The target is a pimeloyl-ACP methyl ester carboxylesterase from Actinomycetes, or possibly one domain of it. Its site combines a helical surface rich in leucine and aromatic residues with loops that offer polar side chains and exposed backbone.

Target sequence: MTSGPYPRHRDLALPGGTLRVHEAGPRDAEPVVLLHGAMLDEAALIWHHLAPLLAGHLRVIAPDLPRHGASRPWAGTLDQAAMEAVVDGLLDGLGLERVPLVGLSMGGGIATGYALARPERVRGLVAVNPGGLDAVRPLQFTTWLLLRSDRLLRAASRWIAAPSYLRRAIAGQLARGEHTPGFDRLIALAEAEARARARGGESALDDWQTTAYGPRRMRTYFTPRLHRLAVPSLWIHGGLDTAVPHGAVRTAARLAPGGEFAEVPDAGHLAPLDRPEHLYELITGFLDRLPGPRPLPGRRTGTDPDAPGTAP

Starting minibinder, 67 residues: SLFIFAAKFLAVAIYFQMQFGSDDDSETKKKKIDKYFEDSDDDDDDDDLLRSLFLKQVDFDKFLKDE

Predicted complex (target, then binder):
Amino acid sequence: MTSGPYPRHRDLALPGGTLRVHEAGPRDAEPVVLLHGAMLDEAALIWHHLAPLLAGHLRVIAPDLPRHGASRPWAGTLDQAAMEAVVDGLLDGLGLERVPLVGLSMGGGIATGYALARPERVRGLVAVNPGGLDAVRPLQFTTWLLLRSDRLLRAASRWIAAPSYLRRAIAGQLARGEHTPGFDRLIALAEAEARARARGGESALDDWQTTAYGPRRMRTYFTPRLHRLAVPSLWIHGGLDTAVPHGAVRTAARLAPGGEFAEVPDAGHLAPLDRPEHLYELITGFLDRLPGPRPLPGRRTGTDPDAPGTAP
Amino acid sequence: SLFIFAAKFLAVAIYFQMQFGSDDDSETKKKKIDKYFEDSDDDDDDDDLLRSLFLKQVDFDKFLKDE
Repeated sequence: MTSGPYPRHRDLALPGGTLRVHEAGPRDAEPVVLLHGAMLDEAALIWHHLAPLLAGHLRVIAPDLPRHGASRPWAGTLDQAAMEAVVDGLLDGLGLERVPLVGLSMGGGIATGYALARPERVRGLVAVNPGGLDAVRPLQFTTWLLLRSDRLLRAASRWIAAPSYLRRAIAGQLARGEHTPGFDRLIALAEAEARARARGGESALDDWQTTAYGPRRMRTYFTPRLHRLAVPSLWIHGGLDTAVPHGAVRTAARLAPGGEFAEVPDAGHLAPLDRPEHLYELITGFLDRLPGPRPLPGRRTGTDPDAPGTAP
Repeated sequence: SLFIFAAKFLAVAIYFQMQFGSDDDSETKKKKIDKYFEDSDDDDDDDDLLRSLFLKQVDFDKFLKDE
């Protein structure tokens, strides 16, 4: 029922399934949308510390992405385009025209692609250790080849869901490994997610991950398009993150017009769990520097155009 | 069986996708591979072959590059 840092939730009926949307903070405050990572993540896991900090003066909106947490079952292939459509449906379902997006890893890639495709819906982009910044991954061809078999992926999911595997994988993504405060809670959440995937017949990997691989290059790769990013952006790298290289994140910030870069030296891949206060300061500082949303003019009859000076 | 071995290989490959950076050099990748298998004791017979194959994969990737 109650799931960690969120005092309230609602369910949105979208094409493909029902989206659980967690909320915290004042309902009339500036919204911020938080998008979690892949595999065994969920809104209650990665944002456990950061969401309450932001909720002090922001309306925090954190969906469980399809086939995560309470957002299951979900029909169809959940590739990058499908996940972007979920963000679009989220904003429409909540009546939000333009919002800041904060995304970690997979969520960072989803947010980046959405901001490229629908800049009019995004007030600002914060990408934390984002996916989609590598043209080629290690073990590219072999990984692509093996991921072509659903049967093989489902069999591998049994090993991926094993407690020893989960502990090692999560510890490797944290600056302090198993000594991270609250580590056993993180593992309990990940184990619960693994059980939910097993009950639902879902693989341990997201379709977003598996569809991102081509045989020689990644199919999900934003870097060549970032010069076209039309919204303010902040690119954050956890200094201990080995999965997303420092150079890839710094390059994204340089290519995006007006892009900002920040490194958090004592944070791994799961940076919101390692340094939540530092991320809070970076994110709120970035949001404070954004131009405020321009209020829509009061409604007048049909086609009455705004005066020439209505655009600031 | 070969199918079960391939499933184990894929699970380990996914672990390394979470641990390798695209800019890690070959020696760093090999150290991470060795550390993974030093910490594992689930299935010793498969582990020796899995380690060997991943180490060879690093050499193959290096061979395909200019290095």

All structures and effects described here are computed predictions, with no experimental test behind them.

In the starting design, binder helix 1 lies along target Leu146, Leu152, Trp159 and Tyr165, and its far end reaches the target loops around Arg137 and Thr242. Helix 2 touches target Pro138 and Arg168, while helix 3 lies beside target Leu139 and Thr142. Each candidate is made from, and compared with, the best design so far, called the baseline.

The first candidate, Gln57Val in helix 3, scores above the starting design. The glutamine rests against target Leu139 and hydrogen-bonds to Thr142, whereas valine makes a nonpolar contact with Thr142. Elsewhere, binder Ala11, Phe20 and Ser22 gain packing against target Trp159, Leu139 and Asp134, respectively. A compact hydrophobic side chain may let the binder settle more closely, and Val57 enters the baseline.

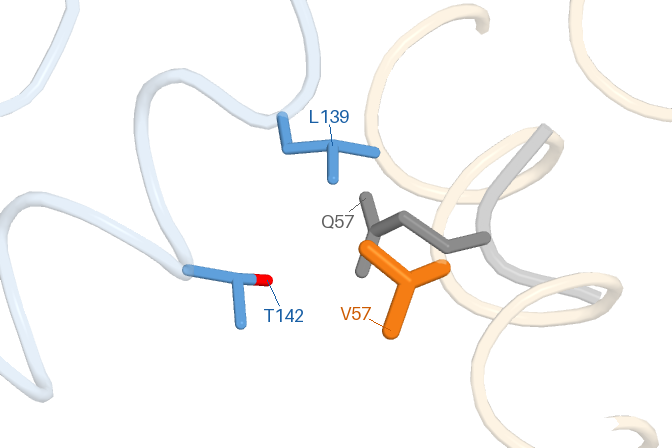
Gln57Val beside target Leu139 and Thr142, with the old side chain in gray, the new one in orange and target residues in blue. Only one of the repeated predictions is pictured each time, with dashes for its possible hydrogen bonds; only those that persist from model to model count as bonds in the text.

Phe60Trp, also in helix 3, decreases predicted affinity. Phenylalanine lies against target Phe141, but tryptophan finds no stable partner, and binder Ala11 loses target Trp159. The larger ring system probably fits poorly in this aromatic pairing, so Phe60 stays.

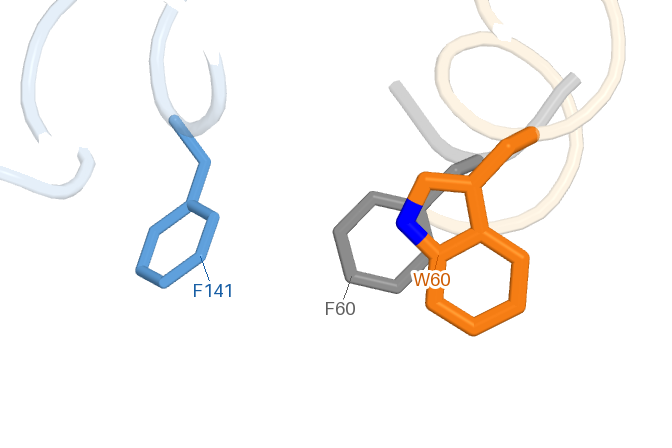
Phe60Trp with target Phe141.

For Ile14Leu in helix 1, the predicted effect is negative. Isoleucine touches target Ile160 and Leu205, while leucine keeps only Leu205. Binder Met18 shifts from target Tyr165 toward Gln173, Thr242 and Ala243; binder Gln17 loses its side-chain hydrogen bond to target Arg137, and binder Ala11 loses Trp159. Moving the side-chain branch seems enough to disturb how the helix sits. Ile14 is retained.

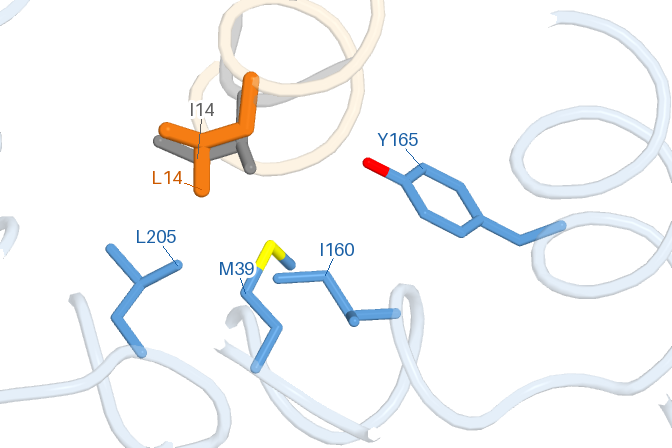
Ile14Leu among target Met39, Ile160, Tyr165 and Leu205.

Lys65Arg, near the end of helix 3, is predicted to stabilize the complex. Lysine has no lasting contact, whereas arginine lies against target Val136 and hydrogen-bonds to the Arg137 backbone. Its reach and broad guanidinium group plausibly suit this exposed loop, outweighing the loss of packing between binder Lys29 and target Pro138. Arg65 is carried forward.

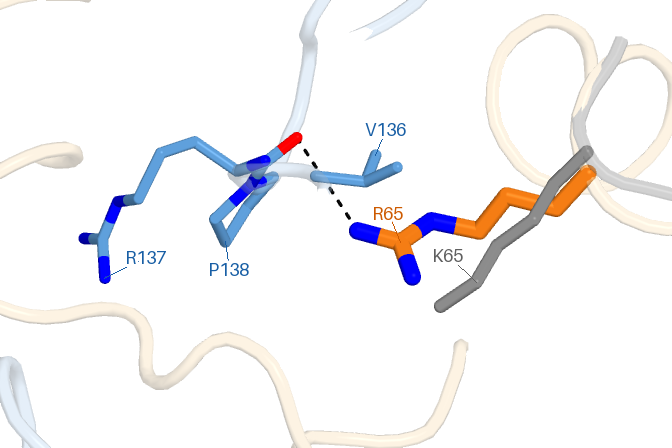
Lys65Arg beside target Val136, Arg137 and Pro138.

The next candidate pairs Ala11Arg in helix 1 with Phe54Gly in helix 3 and scores far below the baseline. Before the swaps, Ala11 sits against target Trp159 and bonds through its backbone to Tyr165, while Phe54 covers target Leu139. The candidate cannot be placed reliably on the target, so its contacts are unknown. Arginine may crowd the interface, and glycine may remove packing and loosen the helix, but the effects cannot be separated. Neither swap is kept.

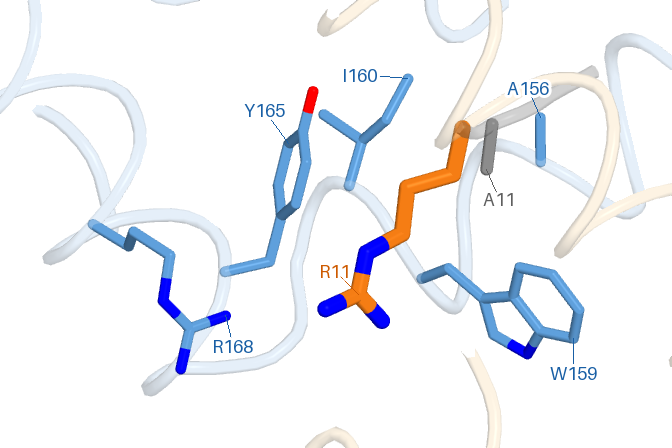
Ala11Arg with target Ala156, Trp159, Ile160, Tyr165 and Arg168.

Lys29Glu in helix 2 leaves predicted affinity about the same. Both side chains only graze target Pro138, which may explain why reversing the charge matters little. Binder Phe16 gains contact with target Leu139, and binder Asp61 trades its hydrogen bond to the Leu139 backbone for one to Thr142. The baseline keeps Lys29.

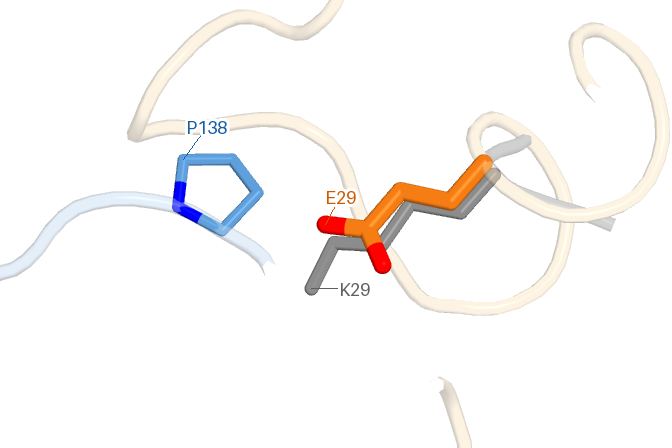
Lys29Glu near target Pro138.

Phe60Arg in helix 3 is predicted to destabilize the complex severely. Arginine fails to replace the ring's contact with target Phe141. Binder Val57 also loses target Thr142, Asp61 loses its bond to the target Leu139 backbone, and Ala11 leaves target Trp159, although Met18 gains target Met39. Taken with the tryptophan result, this suggests that both the size and the nonpolar character of Phe60 matter, and it remains in place.

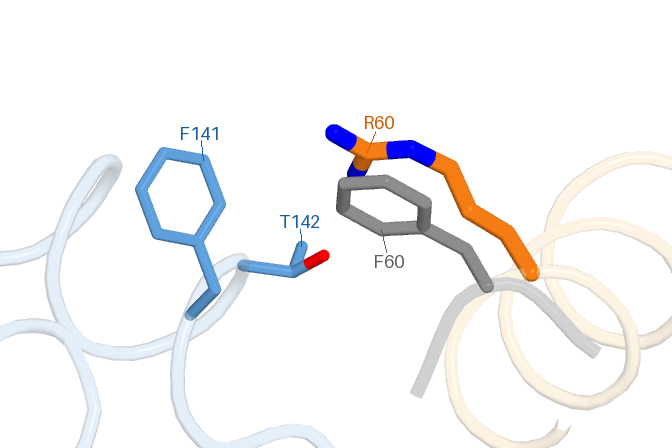
Phe60Arg with target Phe141 and Thr142.

Gln17Leu in helix 1 scores level with the baseline. The glutamine side chain hydrogen-bonds to target Arg137, Thr143 and Tyr213 and to the Pro138 backbone; leucine preserves only the bond from its own backbone to Arg137. Binder Phe9 loses target Thr142, and Met18 exchanges target Tyr165 and Ala169 for Gln173. The contacts do not explain why so much can be lost at no apparent cost. The swap is not adopted.

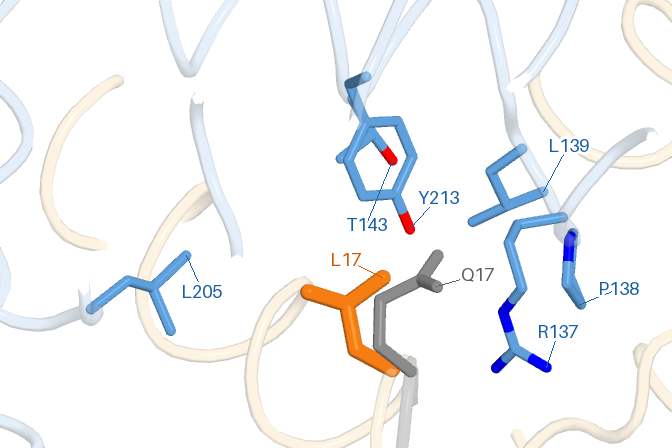
Gln17Leu among target Arg137, Pro138, Thr143 and Tyr213.

With Asp61Trp in helix 3, predicted affinity decreases sharply. Aspartate touches target Leu139 and hydrogen-bonds to the backbone of Leu139 and Gln140, while tryptophan holds no steady contact. Helix 1 gains some contacts but loses others, including binder Leu10 with target Leu153 and binder Ala11 with target Trp159. A small carboxylate can accept hydrogen bonds from backbone amides at the start of a target helix, a role the bulky indole presumably cannot fill. Asp61 stays.

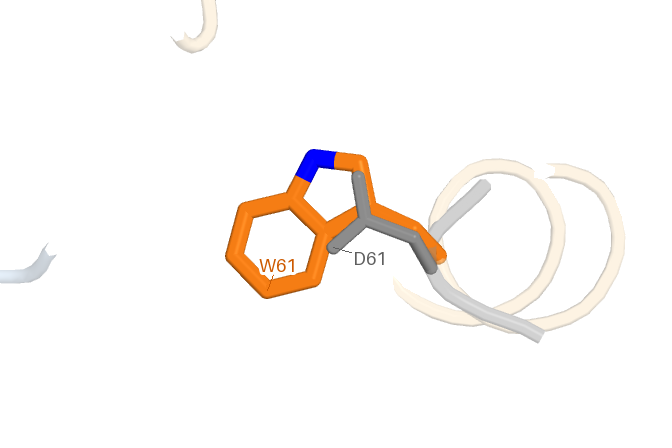
Asp61Trp with the old binder overlaid on the new pose, where no target residue is near enough to be drawn.

Lys8Ala in helix 1, together with Glu67Asp at the C terminus, has a strongly negative predicted effect. Alanine still touches target Trp159, though it offers less surface than lysine, and the shorter aspartate gives up a glancing contact with target Arg216. Binder Leu64 loses its backbone hydrogen bond to Arg216, Met18 moves from target Tyr165 to Met39, and binder Phe16 replaces Phe20 against target Leu139. Either swap could be responsible, and both are dropped.

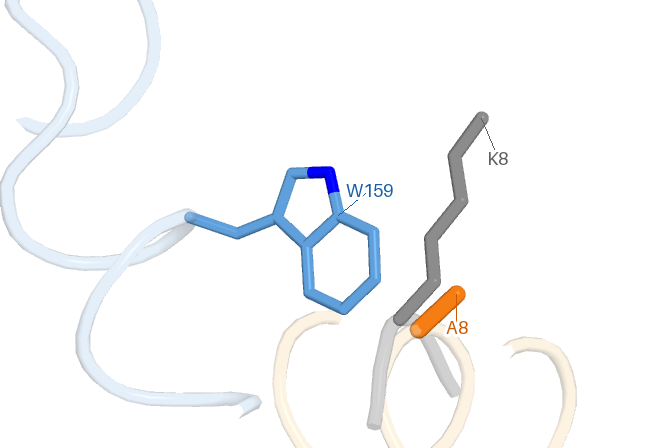
Lys8Ala beside target Trp159.

Phe20Tyr, in the loop after helix 1, scores below the baseline. Its backbone hydrogen bond to target Arg137 survives, but the ring no longer rests on Pro138 and Leu139, perhaps because the added hydroxyl is hard to accommodate by this nonpolar patch. Binder Ala11 also loses target Trp159. New contacts from binder Met18 and Gln19 apparently do not compensate, and the baseline is unchanged.

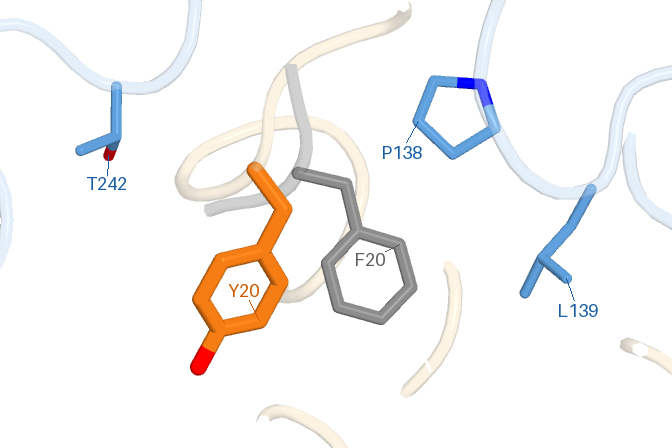
Phe20Tyr with target Pro138, Leu139 and Thr242.

When Phe20Met and Gly21Ser are combined in the same loop, predicted affinity increases. Methionine keeps the backbone bond to target Arg137 and the contact with Pro138 but releases Leu139, and serine preserves glycine's backbone-to-backbone bond with target Thr242. Binder Phe16 now covers Leu139 and Gln19 meets target Gly172, while Arg65 loses its bond to the Arg137 backbone. A flexible side chain next to a more restricted backbone may seat the loop better, though neither swap is tested alone. Both join the baseline.

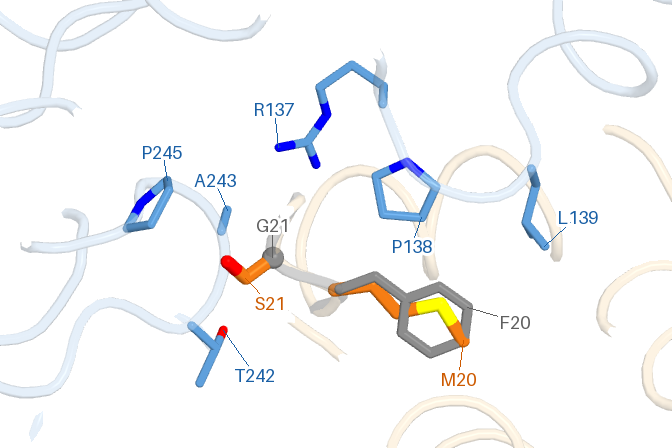
Phe20Met and Gly21Ser with target Arg137, Pro138, Leu139, Thr242, Ala243 and Pro245.

The predicted effect of Gln19Glu in helix 1 plus Lys29Asn in helix 2 is neutral. Glutamate retains the backbone bond to target Thr242 but loses Gly172, and asparagine only brushes target Pro138, against which lysine rests in this baseline. Binder Met20 gains target Leu139. These small changes may offset one another, and neither swap is carried forward.

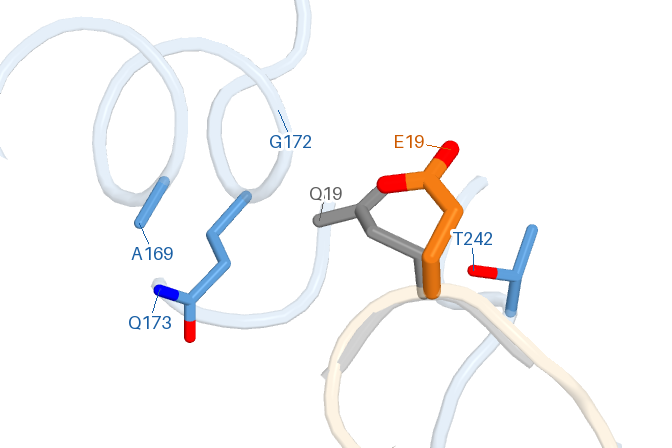
Gln19Glu near target Ala169, Gly172, Gln173 and Thr242.

Ala6Leu, early in helix 1, scores about the same as the baseline. Either residue touches target Leu152, and the larger side chain finds no additional partner. There appears to be room for hydrophobic bulk here but little reward for it, so Ala6 remains.

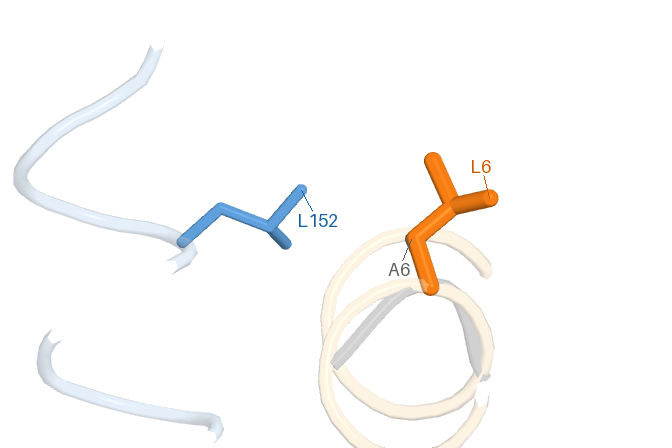
Ala6Leu beside target Leu152.

Phe16Trp in helix 1 is predicted to destabilize the complex. Both rings contact target Leu139, but with tryptophan present, binder Val57 loses its own contact with that residue. Binder Gln17 gains packing against target Thr143, and Gln19 bonds to the target Ala169 backbone. The larger ring may compete with helix 3 for space around Leu139. Phe16 is kept.

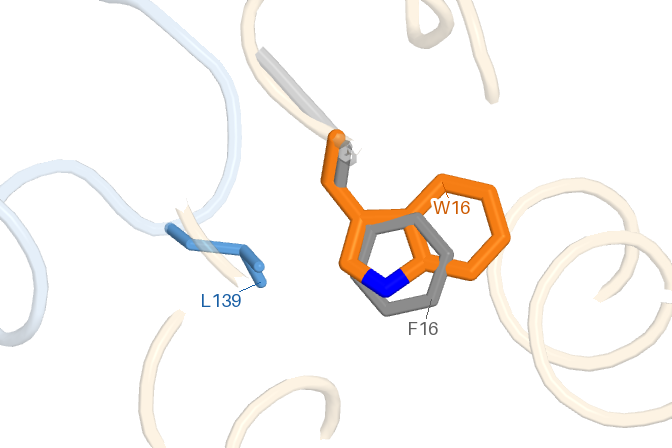
Phe16Trp beside target Leu139.

A candidate carrying Tyr15Lys in helix 1 and Asp41Glu in a loop scores below the baseline. Tyrosine spreads across target Tyr165, Arg168 and Ala169 and bonds to Tyr165 through its backbone; lysine retains only packing against Tyr165. Binder Met18 loses target Tyr165 and Ala169 and Gln19 loses target Gly172, although Ala11 gains target Ala156. Position 41 has no stable contact in either form, so replacing the ring with a positive charge near Arg168 is the likelier cause, though it is not isolated. Both swaps are discarded.

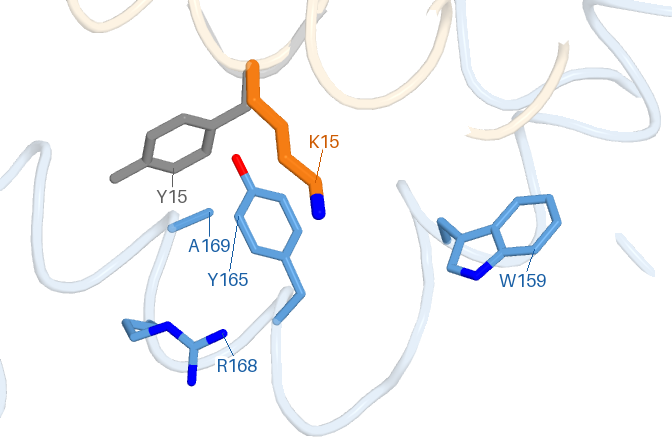
Tyr15Lys with target Trp159, Tyr165, Arg168 and Ala169.

Tyr15Phe produces no appreciable change in predicted affinity. Phenylalanine reproduces the contacts with target Tyr165, Arg168 and Ala169, along with the backbone hydrogen bond. This suggests that the ring does the work and the hydroxyl is dispensable. The baseline retains Tyr15.

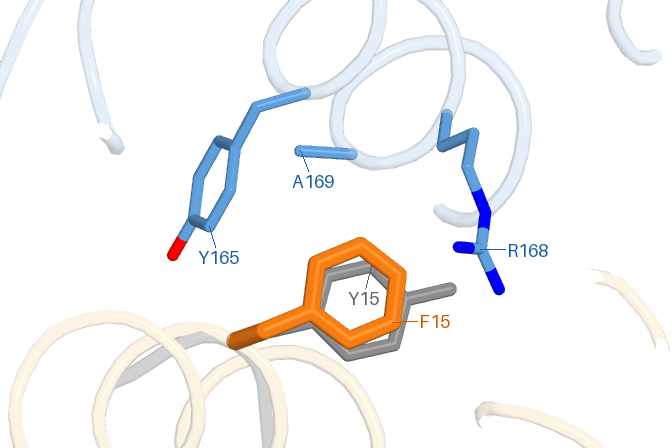
Tyr15Phe with target Tyr165, Arg168 and Ala169.

The best design overall carries Phe20Met, Gly21Ser, Gln57Val and Lys65Arg. It scores far above the starting design, and its interface is predicted with confidence.

Final sequence: SLFIFAAKFLAVAIYFQMQMSSDDDSETKKKKIDKYFEDSDDDDDDDDLLRSLFLKVVDFDKFLRDE

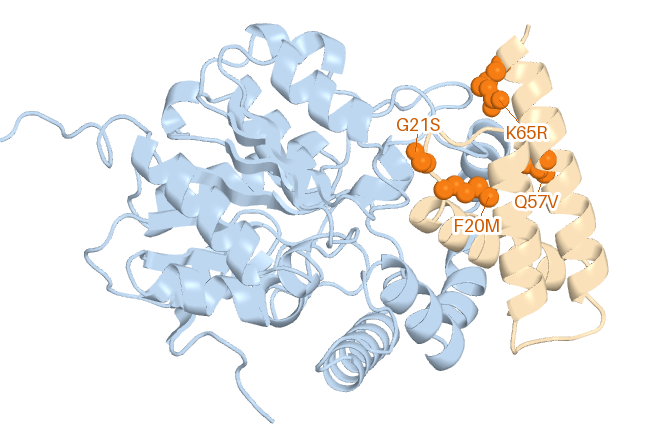
The final complex, with the target in pale blue, the binder in pale orange and side chains that differ from the start as orange spheres.

Against this target, the predictions favor a closely fitted, largely hydrophobic face on helix 1. Binder Phe3, Phe9 and Leu10 cover the target's leucine-rich patch, although they are never varied. Ala11 sits against target Trp159, a contact lost in several lower-scoring candidates. Isoleucine is preferred to leucine at position 14, and either tyrosine or phenylalanine serves at 15. The end of the helix and the following loop hold target Arg137 and Thr242 through backbone hydrogen bonds, with Met20 and Ser21 favored as a pair.

Around target Leu139 to Thr142, the predictions favor phenylalanine at binder positions 16 and 60, a compact valine at 57 and a small hydrogen-bond acceptor, aspartate, at 61. Arginine is preferred to lysine at 65 when introduced, although its contacts do not persist in the final model. Positions 6, 17, 19 and 29 tolerate the swaps tried without benefit. The predictions argue against tryptophan at 16, 60 or 61, arginine at 60 and tyrosine at 20, and against the pairs Ala11Arg with Phe54Gly, Lys8Ala with Glu67Asp, and Tyr15Lys with Asp41Glu. Overall, they favor side chains that match the local shape and preserve bonds to the target's backbone over those that simply add bulk.